A proline flanked by a methionine and a glycine marked the site on this target, a NifB/NifX family molybdenum-iron cluster-binding protein from Desulfobacterales. The binder was an antibody Fv, with its heavy chain (HC) and light chain (LC) each numbered sequentially. All structures and binding effects described here were computed, not measured.

Target sequence: MRVAVAVWKDRISPVFDVSRDILVLDIENGIITGKHGERFASDNSAHKLTRLAELRVQKLICGAISQPLADMLTSNGIKTLSFIAGGIEEVIAAYLAGNLPNPALSMPGCCSRRRRSRREVGLGRYRKNTWDTGETTNQKDK

Starting Fv: VH: QVQLVQSGAEVAKPGTSVKLSCKASGYISKEDFIQWVKQRPGQGLEWIGTIVPYFDITGYAQKFQGKATLTADKSSKTVYMHLSSLASEDSAVYYCARPADVFFFYFLYWGQGTSVTVSS VL: DIVMTQSHLSMSTSLGDPVSITCKASQDVGNLLAWYQQKPGQSPRRLIYSTNIRDIGVPDRFTGSGAGTDFTFTISSVQAEDLAVYYCQQINGGSITFGGGTKLEIK

The two are predicted to dock like this:
């Protein structure tokens, strides 16, 4: 299995849309069998998708990500673990242990689910994810 | 060198809404996060939420979901917080803040604060 | 959410004396803790981050220590301009929470 991790120095990069550096991991039976760094030539979303596909990346671990880019990755078969925060080694260790996503390694205000499996009926409140991708602003950059 | 300049004091009636602004005087990068914090008189600090202004990516403390809405105009380097359905507990000083590069959720640069008073 | 408890709402001290302000987290936050100073009528100012690293321009009399759940902020020799409320802040566990604040008064 091949996993990419968006990195900034020794931490998860905060915004994938402008992240240039990734760490590519080859993982077999819960063990890292290879790793190497790659760098995107630009922030262009189509370029980043093409490079991830060429690298045969199956899963991306990243920080914040815009909805258009997240949709593009999903539509092309790249699974994402997004809104992750922490040091690279801590995040990778948690991933290998099957302990990601994890509230301790999530960006503040990240609630894993937009729609909760339990509905609060009557006077209860419907809870939503606290992170939103901001599609409207990206479309208005003219 | 980075300054955050917030809009002026607001006086509002219960049940109405208010929109606060926070303008950066320096360069805002695509990775910048702008934070919002509430401080009631004689109370501590409460984190409201965060926005990545360039991409309009937002996250909120659960307590403030549905109360606060963060938006941005990246061309004017301005972030907005809309507070809905105002009540007496919304009377507070509201700060915007920006973290340092390395630890994105520590609040290094603070705006001067905007006082909101909700009175009937 | 991680609750940050500052057990003293206020403390009185004399000029030149040391003072220590404590902060306790309900869960282990590692070293991901900051200290803020808020003088009357002003915005908060970050003094210390990552438990014990002073920001540029913060005097040597301000120090931080601790790990995990127990943290201490110390002023080695209190000066008149140190009259303020001091807050701790954690950023671990997918949340941002502050302590309730400790007001330092100069007697």
């Amino acid at each position: 299995m091949r996993v990419a991790v968006a990195v900034w120095k020794d931490r998860i990069s905060p915004v994938f849309d402008v992240s240039r550096d990734i760490l590519v991991l080859d993982i077999e039976n819960g063990i890292i069998t290879g790793k190497h760094g790659e760098r995107f030539a630009s922030d262009n979303s189509a370029h980043k998708l093409t490079r991830l596909a060429e690298l045969r990346v199956q899963k991306l671990i990243c920080g914040a990500i815009s909805q258009p880019l997240a949709d593009m990755l999903t539509s092309n078969g790249i699974k994402t673990l997004s809104f992750i925060a922490g040091g690279i080694e801590e995040v990778i260790a948690a991933y290998l242990a099957g302990n990601l996503p994890n509230p301790a390694l999530s960006m503040p205000g990240c609630c894993s689910r937009r729609r909760r499996s339990r509905r609060e009926v009557g006077l209860g409140r419907y809870r939503k994810n606290t992170w939103d991708t901001g599609e409207t602003t990206n479309q208005k950059d003219k | 060198q980075v300054q955050l300049v917030q809009s002026g004091a607001e006086v509002a009636k219960p049940g109405t809404s208010v929109k606060l602004s926070c303008k950066a005087s320096g360069y805002i990068s695509k990775e910048d996060f702008i934070q919002w914090v509430k401080q009631r008189p004689g109370q501590g600090l409460e984190w409201i939420g965060t926005i990545v202004p360039y991409f309009d990516i937002t996250g909120y403390a659960q307590k403030f979901q549905g109360k606060a809405t963060l938006t941005a105009d990246k061309s004017s380097k301005t972030v907005y917080m809309h507070l809905s359905s105002l009540a007496s507990e919304d009377s507070a000083v509201y700060y915007c803040a920006r973290p340092a590069d390395v630890f994105f959720f520590y609040f290094l640069y603070w705006g001067q604060g905007t006082s909101v008073t909700v009175s009937s | 959410d991680i609750v940050m408890t500052q057990s003293h709402l206020s403390m009185s001290t004399s000029l030149g004396d040391p003072v220590s302000i404590t902060c306790k987290a309900s869960q282990d936050v590692g070293n991901l803790l900051a200290w803020y100073q808020q003088k009357p009528g002003q915005s908060p100012r970050r003094l210390i981050y990552s438990t014990n690293i002073r920001d540029i321009g913060v005097p040597d009399r301000f120090t931080g220590s601790g790990a995990g759940t127990d943290f201490t902020f110390t002023i080695s020799s209190v000066q008149a301009e140190d009259l303020a409320v001091y807050y701790c802040q954690q950023i671990n566990g997918g949340s941002i929470t502050f302590g309730g604040g400790t007001k330092l008064e100069i007697k």

In the starting model, HC W47, HC F105 and LC I96 surrounded that proline, target P108, while HC F33, V52 and F55 covered target V15. Each design was built on the best so far, called the reference, and compared with it.

The first design combined HC F103H + LC L32Y + LC N92R + LC G94S. HC F103 had rested on target R11, LC L32 had no stable contact, LC N92 grazed target A104, and LC G94 made backbone hydrogen bonds to target P103 and G109. Predicted affinity improved over the starting Fv, and this became the reference.

In a shifted pose, HC H103 lay against target W8 and P14, while HC F104 moved from P14 to R11. LC Y32 hydrogen-bonded to target R11, LC R92 formed a salt bridge with target E90, and LC S94 added a backbone bond to target S106. Better pairing of polar groups plausibly helped, though no single mutation could be credited.

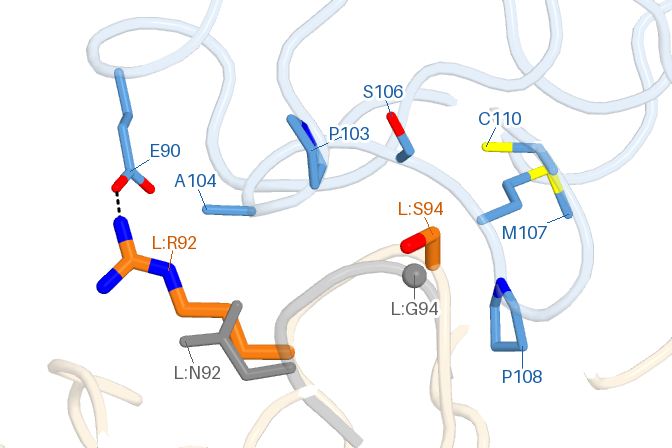
LC G94S and LC N92R near target E90, P103 and S106, with old side chains gray, new ones orange and target residues blue. The close-ups each come from a single predicted structure, whose polar contacts are dashed; a bond that most other predictions lack is treated as absent in the text.

HC D56R + HC G59N changed an aspartate with no lasting contact and a glycine that brushed target G109. According to the prediction, the pair made the binder far worse at holding the target. No reliable pose emerged, leaving the charge reversal and the added bulk both under suspicion.

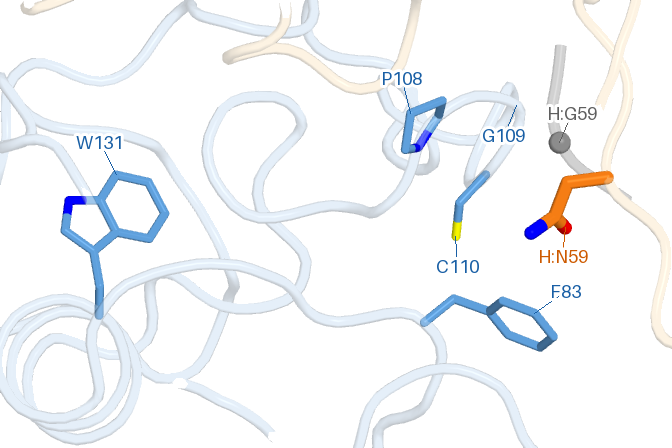
HC G59N near target F83, P108 and G109.

HC D56E + HC G59V revisited the same free aspartate and the glycine beside target G109. As a result, much of the predicted affinity was lost, and the model again found no convincing pose. Since the negative charge was retained this time, crowding at HC 59 became the simpler shared explanation, although it was not isolated.

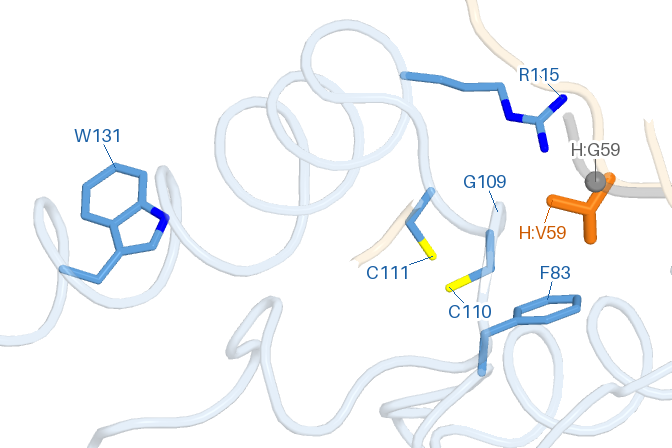
HC G59V near target F83, G109 and C110.

HC D56E + HC I57S paired that conservative mutation with one at an isoleucine nestled against target A64, I65, S66 and F83. This variant was predicted to lose affinity heavily and could not be placed with confidence. Serine was probably too small and polar for that largely hydrophobic patch, though HC D56E may have contributed.

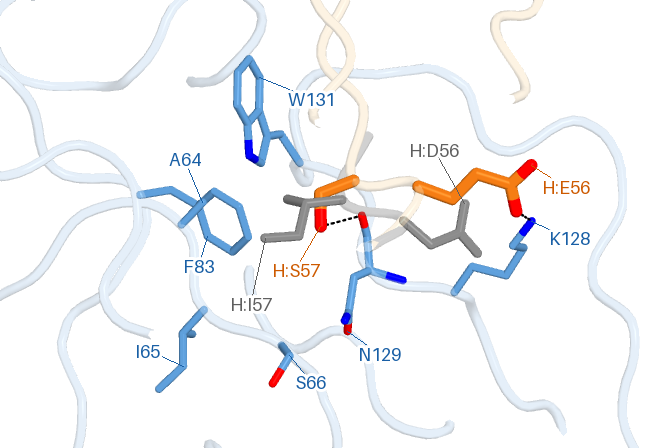
HC I57S and HC D56E near target A64, I65, S66 and F83.

HC F33I + HC I57V shrank the same isoleucine along with a phenylalanine that covered target P14, V15 and M107. The predicted result was a steep decline from the reference. The pose moved, and HC I33 only skimmed target P14. HC V57 kept target F83 but traded the rest of its patch for N129 and W131, and HC T58 gained a backbone bond to target W131. Hydrophobic character alone seemed insufficient without the original size and shape.

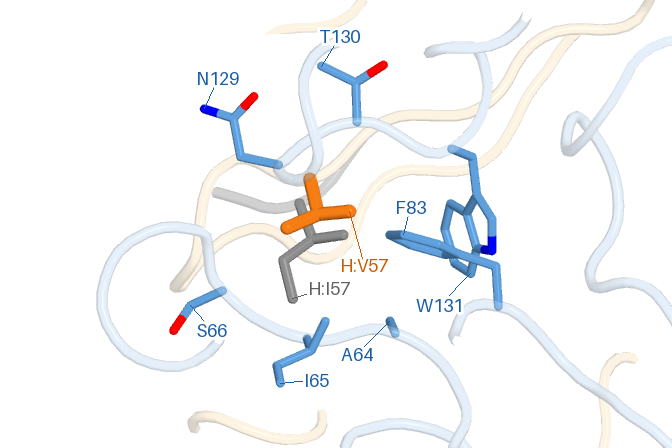
HC I57V near target A64, I65, S66, F83 and W131.

LC G30R + LC I53S altered two residues that had no stable contact with the target. According to the prediction, the binder now held the target better, and both mutations entered the reference. The pose adjusted and LC R30 formed a salt bridge with target E90, while LC S53 remained unengaged. A long, positive side chain reaching this helix glutamate was the likelier source of the gain.

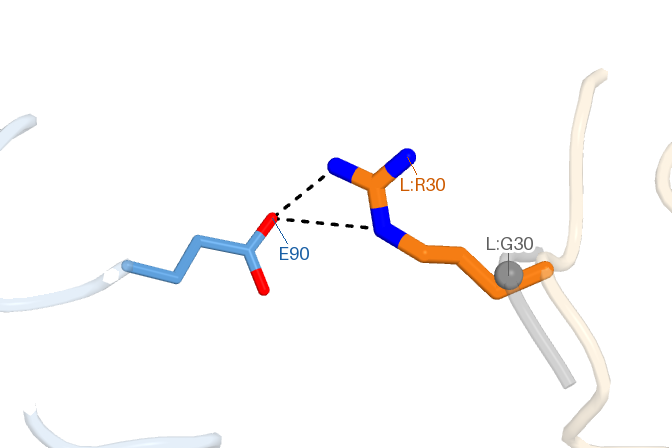
LC G30R with target E90.

LC R92Y + LC S94I replaced the other arginine paired with target E90 and the serine whose backbone bonded to target P103, S106 and G109. As a result, predicted affinity fell sharply. In the altered pose, LC Y92 lay on target A104 with no salt bridge. LC I94 pressed against target P103 and C110 but kept its backbone bond only to G109. The new hydrophobic contacts apparently did not repay the lost polar ones.

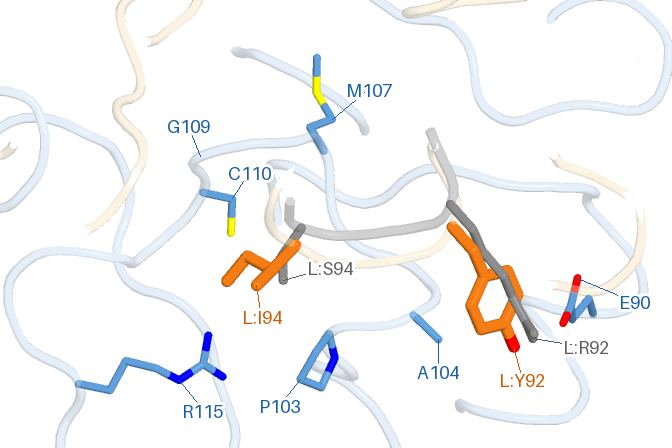
LC S94I and LC R92Y near target E90, P103, A104 and G109.

HC F104N + LC I96F changed a phenylalanine lying on target R11 and an isoleucine lying on target P108. The variant lost a great deal of predicted affinity. HC N104 found no steady partner, and although LC F96 still met target P108, the pose shifted and LC S94 lost its bond to target S106. An aromatic face suits an arginine side chain, so its removal may have been costly, as may the extra bulk at LC 96.

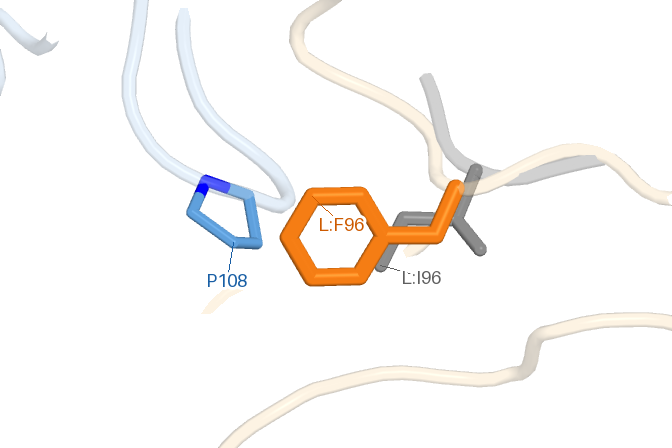
LC I96F with target P108.

HC I57R + HC G59F + LC G93P + LC S94N came next. HC I57 occupied the patch around target F83, and HC G59 brushed target G109 and W131. LC G93 skirted the target loop from P103 to P108, to which LC S94 was backbone-bonded. The prediction was a large decline from the reference, with no dependable pose. Charge in a hydrophobic patch, a ring replacing glycine, or proline constraining the LC backbone could each have been responsible.

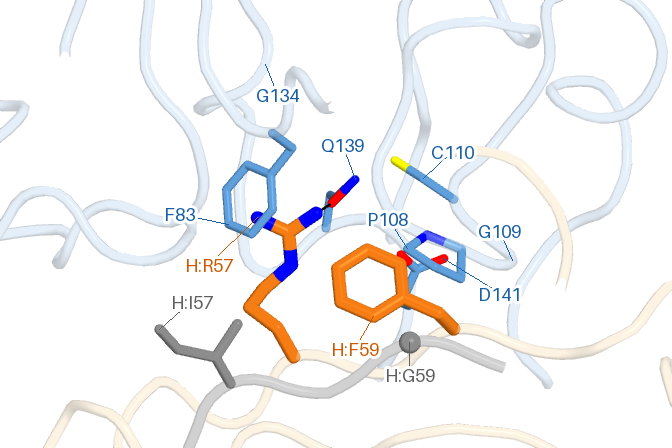
HC I57R and HC G59F near target F83, P108 and G109.

HC E31A + LC Y32G trimmed a glutamate touching target V15 and V18 and the tyrosine hydrogen-bonded to target R11. According to the prediction, the binder was about as good as before at holding the target, and the reference stayed. HC A31 still reached target V15, LC G32 made no stable contact, and the bond from LC S94 to target S106 disappeared. These interactions seemed dispensable, unless the two mutations offset each other.

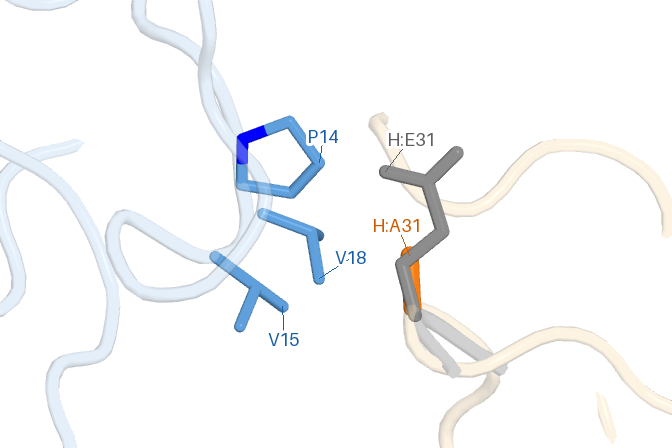
HC E31A near target P14, V15 and V18.

HC T50P + LC G93R changed a threonine just within reach of target P108 and the glycine skirting the same loop. As a result, predicted affinity dropped steeply, and no credible pose was found. Proline may have disturbed the HC strand, or arginine may have lacked room. Light contact evidently did not guarantee that a position was free to change.

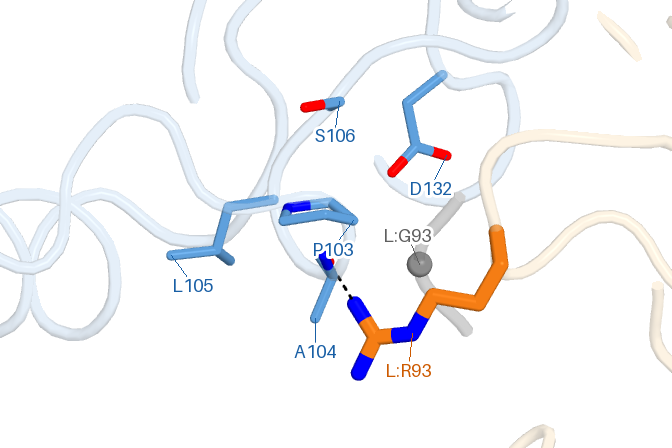
LC G93R near target P103, A104 and S106.

HC G59N + HC F105Y + LC S94R + LC S95I all bordered that target loop. HC G59 brushed G109, HC F105 lay on M107 and P108, LC S94 supplied backbone bonds, and LC S95 grazed P108. The variant was predicted to bind far more weakly and had no trustworthy pose. Every mutation added bulk, which suggested crowding without identifying a culprit.

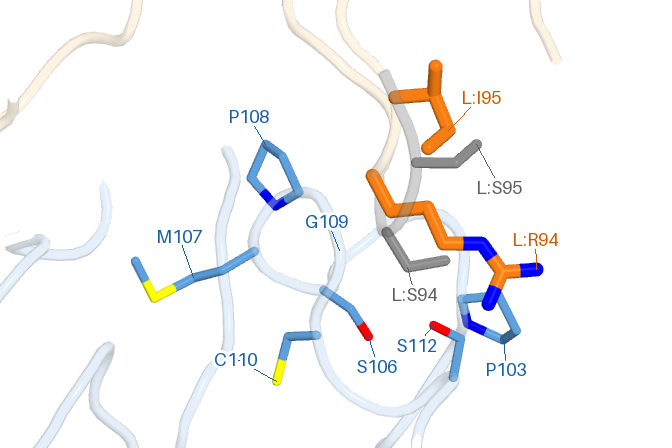
LC S94R and LC S95I near target P103, S106, P108 and G109.

HC V102P + LC D55S replaced a valine that only skimmed target P14 and an aspartate with no stable contact. The prediction was a large improvement over the reference, and both mutations were carried forward.

The pose shifted, with HC P102 settling against target W8 and P14. Neighboring HC H103 gained a hydrogen bond to the backbone of target W8 and contact with R11, while HC F105 let go of target M107. LC S55 remained unengaged. Proline rings fit well against tryptophan and restrict the backbone, so HC P102 plausibly both filled this spot and steadied CDR-H3, though it was not tried alone.

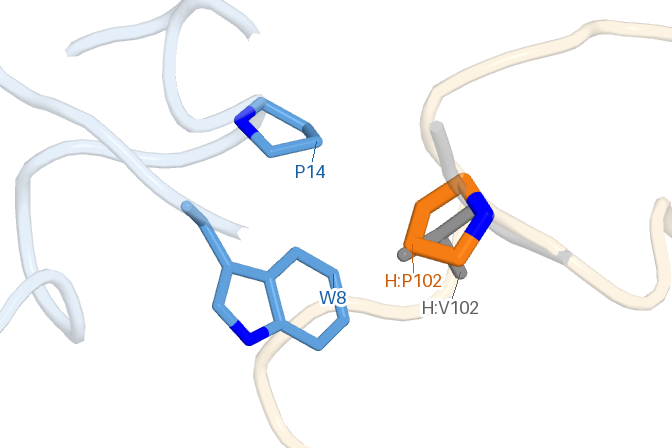
HC V102P with target W8 and P14.

HC T50Y + LC R30K + LC R92G + LC G93A followed. HC T50 and LC G93 lightly touched the loop around target P108, LC R30 paired with target E90, and LC R92 by now only grazed target E90 and A104. According to the prediction, the binder held the target no better or worse, so the reference stood. The pose moved, but LC K30 kept the salt bridge, and the other new residues made only glancing contacts. A positive charge at LC 30 appeared sufficient for target E90.

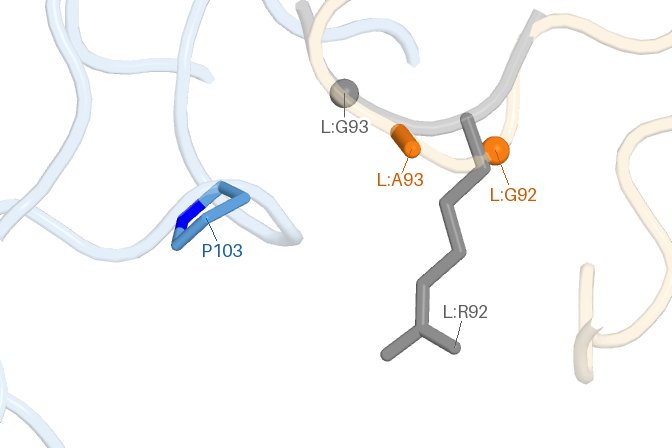
LC G93A and LC R92G near target P103, with the old binder laid onto the new pose.

HC F33I + HC F55M + HC G59A + LC R30T changed the phenylalanines covering target P14, V15 and M107 (HC F33) and V15, D17 and V18 (HC F55), the glycine beside target G109, and the arginine paired with target E90. As a result, predicted affinity was greatly reduced, and no reliable pose remained. Losing both aromatic rings and the salt bridge could explain this, as could filling the space at HC 59.

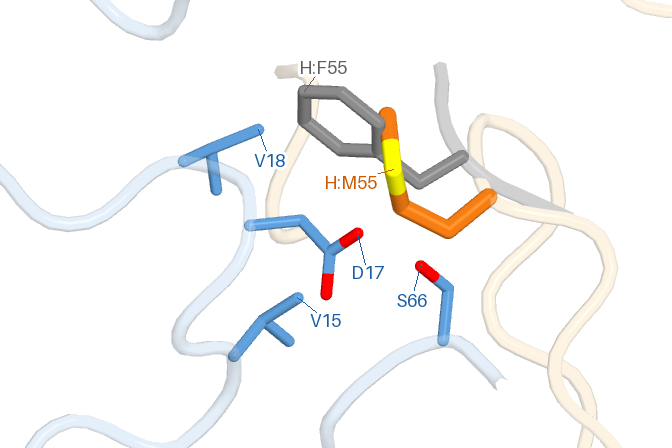
HC F55M near target V15, D17 and V18.

HC H103S + LC S94G removed the histidine contacting target W8, R11 and P14 and returned the serine bonded to target P103, S106 and G109 to glycine. The variant lost predicted affinity, plainly but not drastically. In the shifted pose, HC S103 touched only target W8, without the hydrogen bond, and HC P102 slipped off W8. LC G94 bonded only to target G109. Serine probably lacked the histidine's reach, and glycine may have loosened the LC loop.

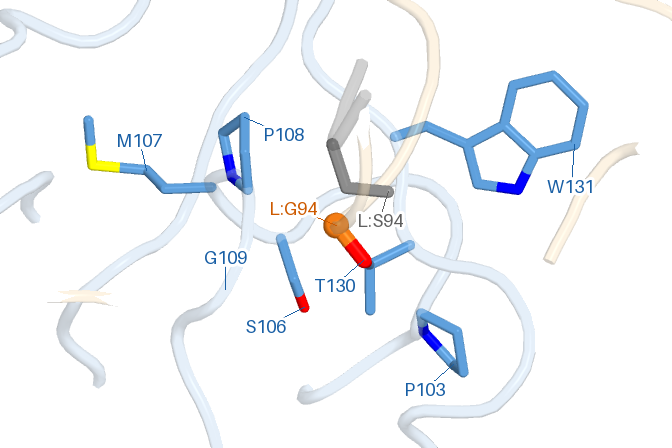
LC S94G near target P103, S106 and G109.

HC F104T + LC S95K replaced the phenylalanine on target R11 and a serine grazing target P108. Predicted affinity declined steeply from the reference. LC K95 still only grazed target P108, and HC T104 had no stable contact. As the pose moved, HC P102 left target W8 and P14, and HC H103 lost its hydrogen bond. Together with HC F104N, this suggested that the ring helped seat CDR-H3, although neither mutation was isolated.

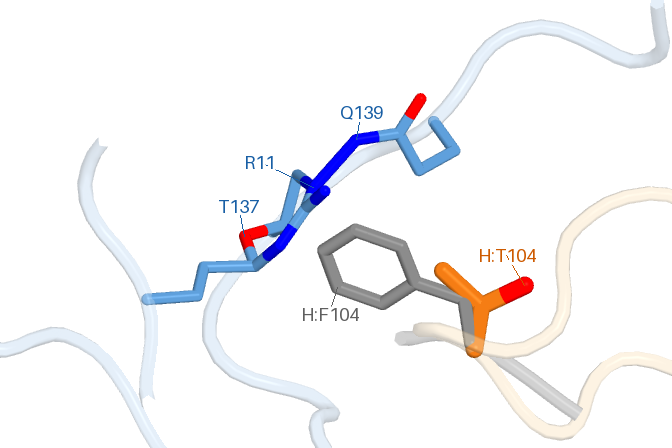
HC F104T near target R11.

The best design overall was the one that introduced HC V102P + LC D55S, on top of HC F103H + LC L32Y + LC N92R + LC G94S and LC G30R + LC I53S. It was predicted to bind far better than the starting Fv. Its confidently modelled interface also included framework hydrogen bonds from HC Y60 to target G109 and from HC Q65 to target S112.

Final Fv: VH: QVQLVQSGAEVAKPGTSVKLSCKASGYISKEDFIQWVKQRPGQGLEWIGTIVPYFDITGYAQKFQGKATLTADKSSKTVYMHLSSLASEDSAVYYCARPADPHFFYFLYWGQGTSVTVSS VL: DIVMTQSHLSMSTSLGDPVSITCKASQDVRNYLAWYQQKPGQSPRRLIYSTNSRSIGVPDRFTGSGAGTDFTFTISSVQAEDLAVYYCQQIRGSSITFGGGTKLEIK

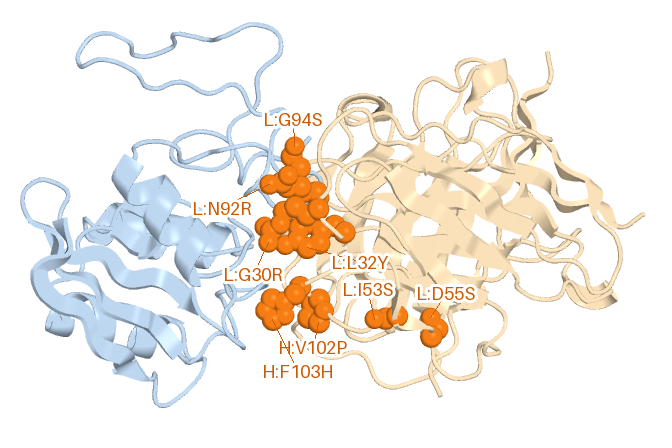
The whole final complex, with the target pale blue, the binder pale orange and side chains that differ from the start as orange spheres.

Against this target, the predictions favored rings around target W8, R11 and P14: proline at HC 102, a hydrogen-bonding histidine at HC 103 and phenylalanine at HC 104. They favored keeping aromatic HC F33 and F55 over target V15, a full-sized isoleucine at HC 57 against the F83 patch, and HC W47, HC F105 and LC I96 around target P108. Serine at LC 94 suited backbone pairing with that loop, and either arginine or lysine at LC 30 suited target E90, while LC 32 and, in the final reference, LC 92 appeared more forgiving.

The predictions disfavored shrinking the hydrophobic anchors, replacing HC G59, or putting large side chains at LC 93 to 95. Because mutations always came in groups, these preferences remained inferences about combinations.